Student: The target is a molecular chaperone from Halobacteriales.

Target sequence: MRREIEAFGDALVGRAGRLAGRAQERHPLPNDLLESDDAYLVVFDAPDVDIDDVQVRFAEGTVHVRIDRTREHREGFEMRFPGRGMTLDGHVDLPTGVTVDPAGASAKLTDTGVLRIEIPKVDDPDDGPVRIPTDEPVDEPDPIDPDEGTDDPDAYDPDGN

Starting minibinder: SLKKKFFIFRKQFVKDNSKVLSKELKEILLDPETDNDTLYNVLKYIWKFFKKSGKYSLKKIEQAEKGIDYADKVLKKEFGSENFAIIKVKN

Every structure and every binding outcome discussed here is a computational prediction, with nothing measured.

What happens with the binder substitution L2F?

Tutor: L2, in helix 1, has no lasting contact with the target. The mutant scores level with the start, which remains the reference. F2 finds no partner either, although the binder shifts and its K44 gains a hydrogen bond to the backbone of target V54.

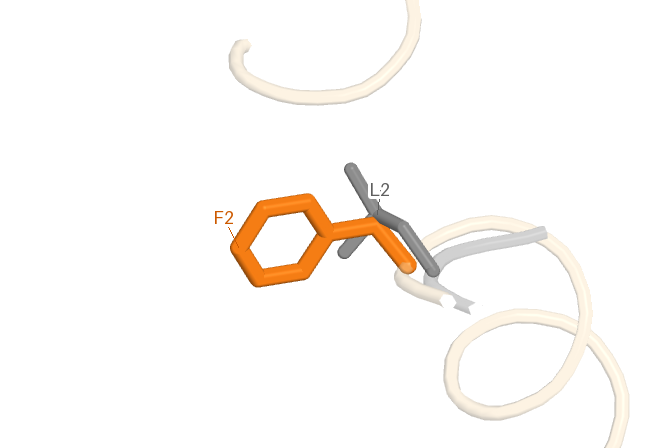
L2F, with the old side chain gray and the new one orange; target residues, blue in these close-ups, are too distant to appear here. The close-ups each come from a single predicted structure, whose polar contacts are dashed; the text follows the consensus of the predictions, so the two can differ.

Student: What about F79Y, where the helix 4 phenylalanine rests against target E60?

Tutor: It scores above the reference and replaces it. The pose adjusts, and Y79 lies against both A59 and E60 of the target. Tyrosine keeps the ring and adds a hydroxyl, which may suit this partly polar spot.

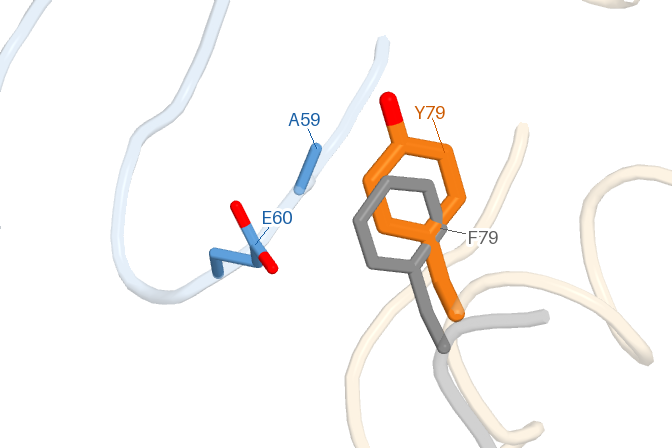
F79Y beside target A59 and E60.

Student: Binder N83 makes a backbone hydrogen bond with target E60, while K88 grazes target A107. How does N83Q+K88N fare?

Tutor: It scores below the reference. The binder moves, but Q83 keeps the bond and N88 still grazes A107. These contacts don't explain the drop, and neither substitution can be singled out.

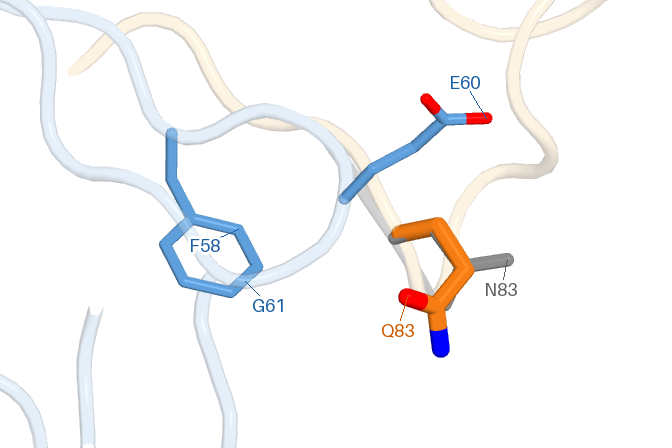
N83Q with target F58, E60 and G61.

Student: And K48H+I87T?

Tutor: K48, in binder helix 3, forms a salt bridge with target D53 and a hydrogen bond to the backbone of target D68. I87, on the binder's strand, pairs backbones with target V56 and nestles against V56, A105, S106 and A107. The mutant scores below the reference. In a shifted pose, T87 keeps those contacts and H48 still reaches D68, but the D53 salt bridge becomes a hydrogen bond. Lost charge, a hydroxyl in a largely nonpolar site, or both could be responsible.

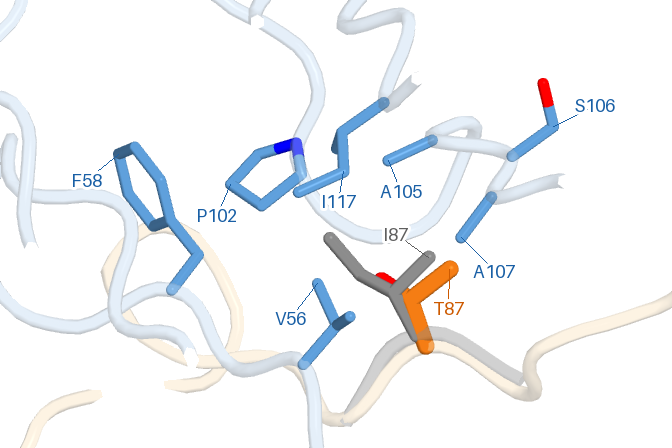
I87T among target V56, F58, A105, S106 and A107.

Student: F49I+I87L changes that strand position too, along with binder F49, which has no regular target partner. What is the result?

Tutor: The pair scores below the reference. I49 stays off the target and L87 keeps isoleucine's partners, but the pose changes and binder V89 loses touch with target V56. Leucine's different branching may fit less well, though F49I could also disturb the binder's own packing.

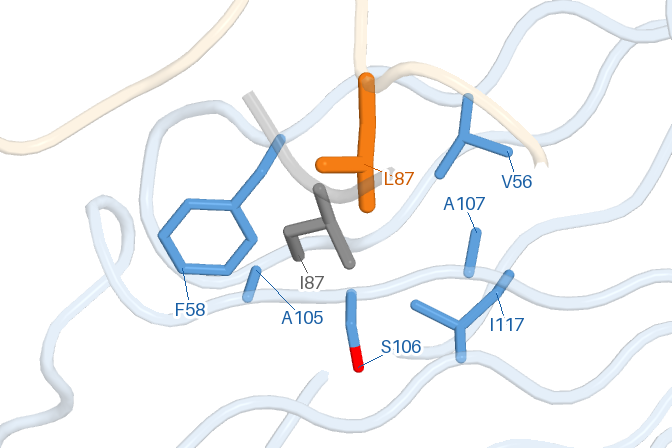
I87L among target V56, F58, A105, S106 and A107.

Student: Also on the strand, F84 leans on target A59. What does F84K do?

Tutor: This mutant scores far below the reference. It has no reliable predicted pose, so its contacts can't be described. Plausibly, the ring helps seat the strand in a way that a flexible, charged lysine cannot.

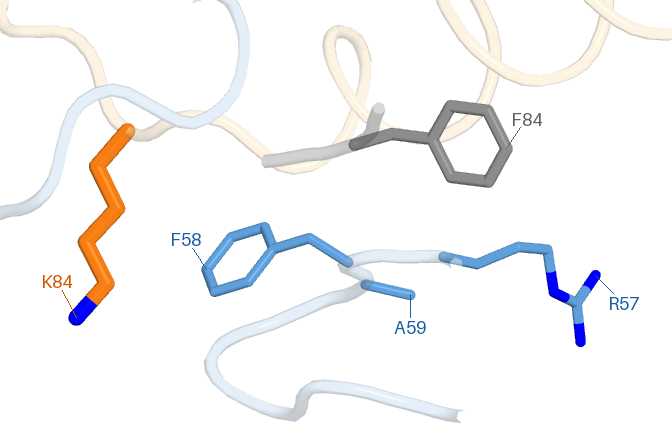
F84K overlaid on the earlier pose, with target R57, F58 and A59.

Student: How about K88V, at the loop position that brushes target A107?

Tutor: It scores about the same, so K88 stays. Valine brushes A107 just as lightly, suggesting that this side chain contributes little.

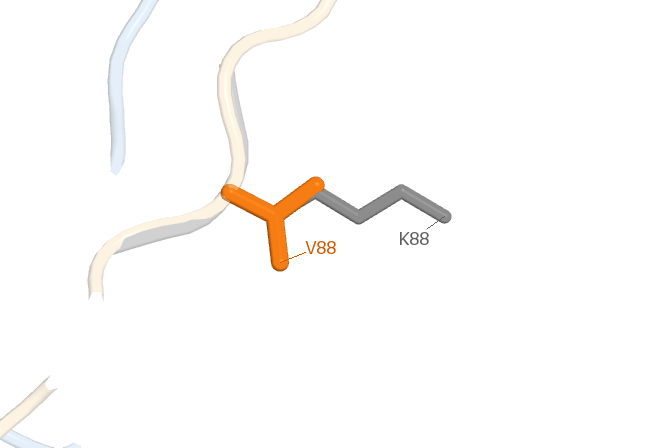
K88V, with no target residue near enough to draw.

Student: K48Q replaces the binder lysine that bonds to target D53 and D68. Where does it land?

Tutor: Below the reference. The binder repositions, and Q48 only skims target D52, D53 and D68, with neither the salt bridge nor the hydrogen bond. Together with the histidine mutant, this suggests that the acidic patch favors a positive charge.

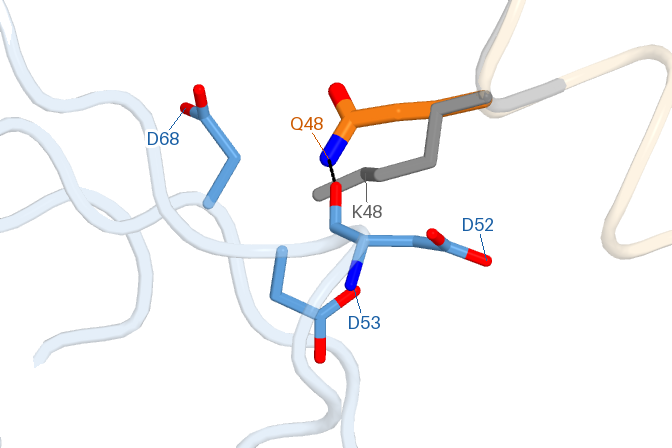
K48Q near target D52, D53 and D68.

Student: And Y45H, at a helix 3 position with no persistent target contact?

Tutor: It scores on a par with the reference and isn't kept. H45 hydrogen-bonds to target D68, and binder K48 gains a salt bridge to that same residue. Extra polar contacts may only repay the cost of shedding water.

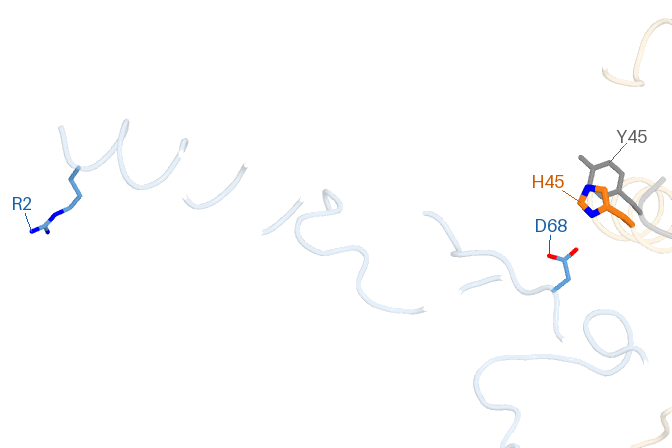
Y45H with target R2 and D68.

Student: N36, in the same helix, also lacks a steady partner. What comes of N36F?

Tutor: The mutant scores below the reference. F36 doesn't engage the target either, so the contacts offer no explanation.

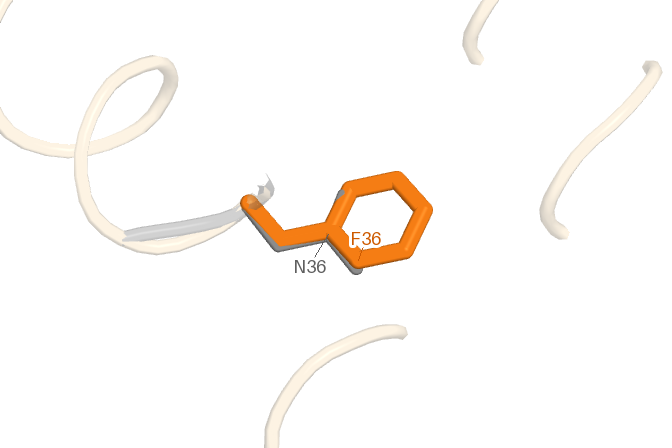
N36F, with no target residue in drawing range.

Student: K44, again in helix 3, only lightly touches target D52. How does K44W compare?

Tutor: It scores far above the reference and is carried forward with F79Y. The pose shifts, and W44 spreads across target D53, V54, Q55 and D68. Binder Y45 now hydrogen-bonds to target R66 and rests on D68, while binder K48 adds packing against target D53. The broad indole ring probably fills space that lysine leaves open, settling the helix onto the target.

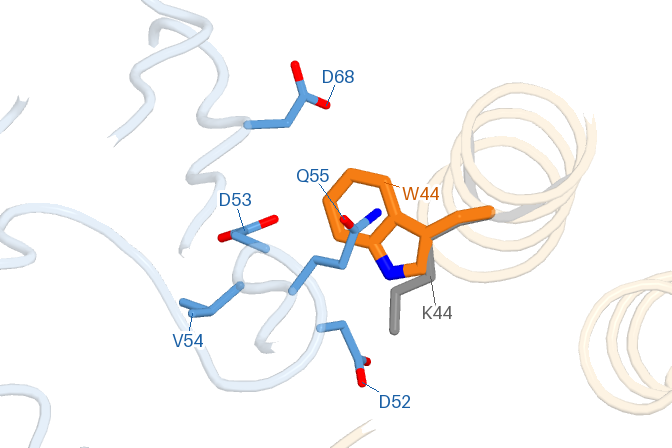
K44W with target D52, D53, V54, Q55 and D68.

Student: What of K5L+K88H? Binder K5 has no consistent contact, and K88 has its glancing one with target A107.

Tutor: There is essentially no change, and the reference stands. Despite some movement of the binder, L5 holds no steady contact and H88 remains at the fringe of A107.

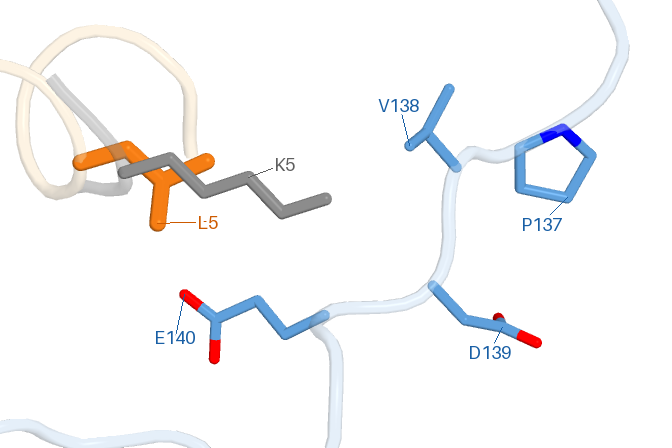
K5L with target P137, V138, D139 and E140.

Student: And Y79K+A85F?

Tutor: In the reference, binder Y79 lies against target E60, while A85 pairs backbones with target F58 and touches P102. This mutant scores far below it. In the altered pose, K79 hardly reaches E60. F85 keeps alanine's contacts and adds target A103, and binder W44 reaches target R66. Losing the ring at 79 or crowding the strand at 85 might outweigh those additions, but their effects can't be separated.

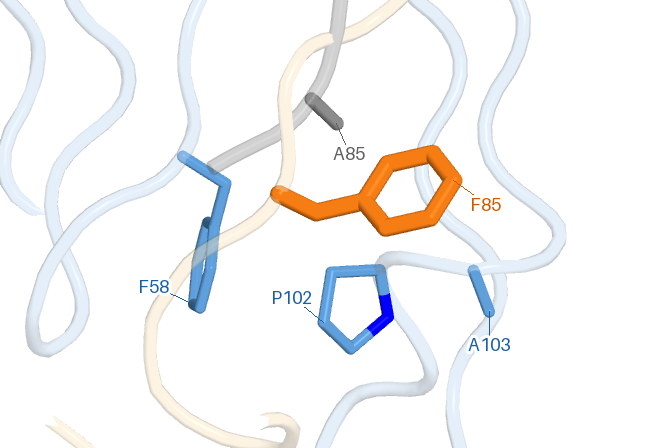
A85F with target F58, P102 and A103.

Student: E33R+I68M alters a binder loop and helix 4, at positions without stable target contacts. How does it do?

Tutor: It scores above the reference, and both substitutions are kept. Neither new residue engages the target, though the pose shifts and binder W44 gains packing on target R66. Arginine might complement the target's overall negative charge, or methionine might adjust the fold. The contacts don't settle which substitution matters.

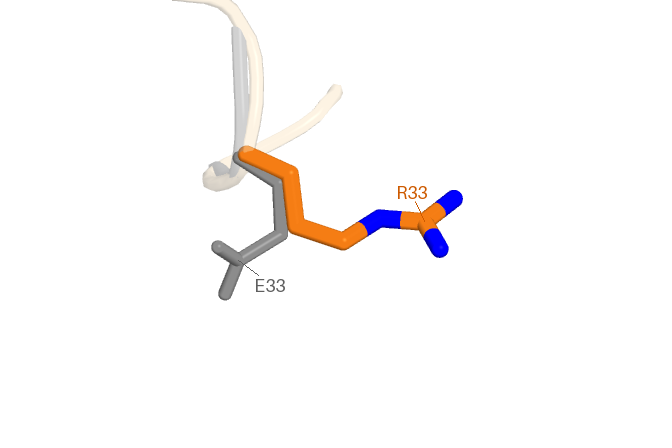
E33R, with no target residue close enough to show.

Student: What does I87V do to the strand residue lying against target V56 and A105 through A107?

Tutor: The mutant scores roughly even with the reference, so I87 stays. V87 retains the backbone bond and the same partners, while binder K48 loses its packing on target D68. Valine and isoleucine are both nonpolar and branched at the beta carbon, whereas threonine and leucine each have only one of those traits. That may be what the site prefers, although the threonine and leucine mutants each carry a second substitution.

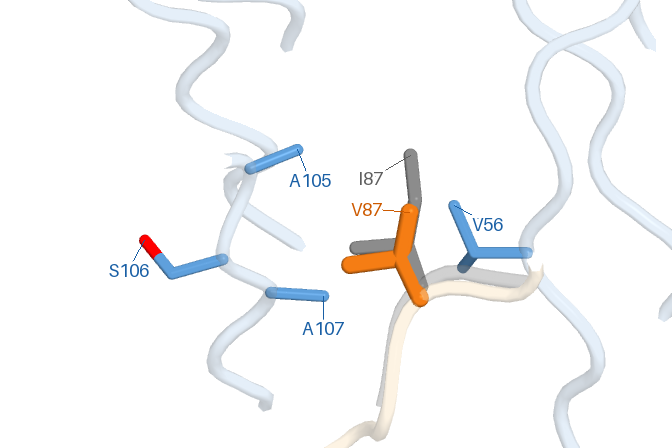
I87V with target V56, A105, S106 and A107.

Student: And E24D, where the helix 2 glutamate has no sustained target contact?

Tutor: It scores much like the reference and is not adopted. The shorter acid forms no steady contact either.

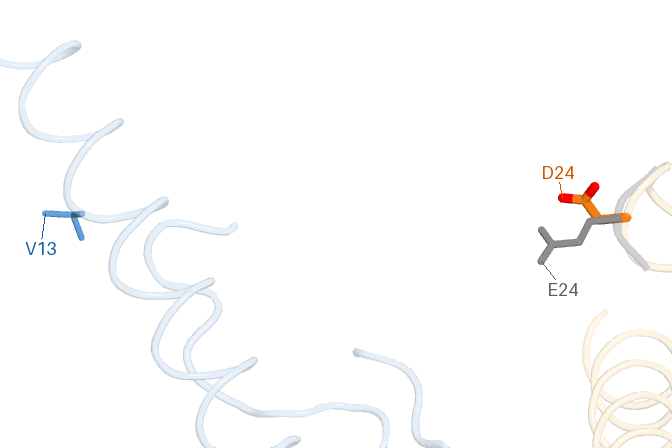
E24D with target V13.

Student: Which design comes out best overall?

Tutor: The one carrying E33R+K44W+I68M+F79Y. It scores far above the start, and its interface is predicted with confidence.

Final sequence: SLKKKFFIFRKQFVKDNSKVLSKELKEILLDPRTDNDTLYNVLWYIWKFFKKSGKYSLKKIEQAEKGMDYADKVLKKEYGSENFAIIKVKN

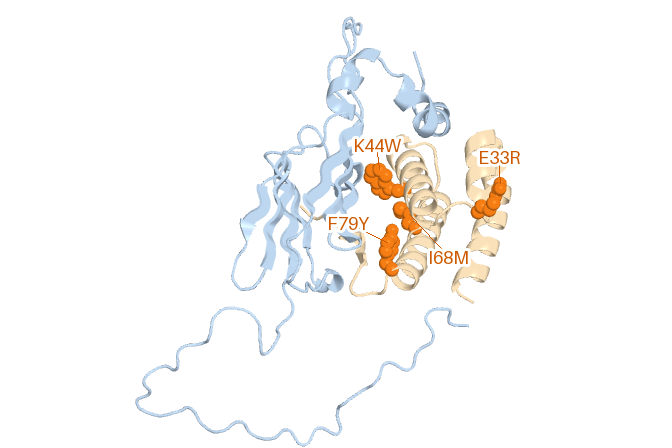
The final complex, with the target pale blue, the binder pale orange and the side chains that differ from the start as orange spheres.

Student: So what does this target want from a binder?

Tutor: The predictions favor two gripping surfaces. One is the binder's strand and flanking loops, where N83, A85, I87 and K90 make backbone hydrogen bonds to target E60, F58, V56, A107 and L109. Here the favored side chains are phenylalanine at 84 and isoleucine or valine at 87, with V89 covering a nonpolar patch and tyrosine preferred nearby at 79.

The other is binder helix 3, with a large aromatic at 44 lying across target D53 to Q55, R66 and D68. Binder lysines 48, 51 and 52 meet the target's cluster of aspartates, and binder D37 pairs with target R57. Away from the interface, R33 and M68 are favored as a pair, while binder positions 2, 5 and 24 tolerate the substitutions tried.

The predictions argue against lysine at 84, glutamine at 48 and phenylalanine at 36. They also disfavor N83Q+K88N, K48H+I87T, F49I+I87L and especially Y79K+A85F, with the blame inside each pair unresolved.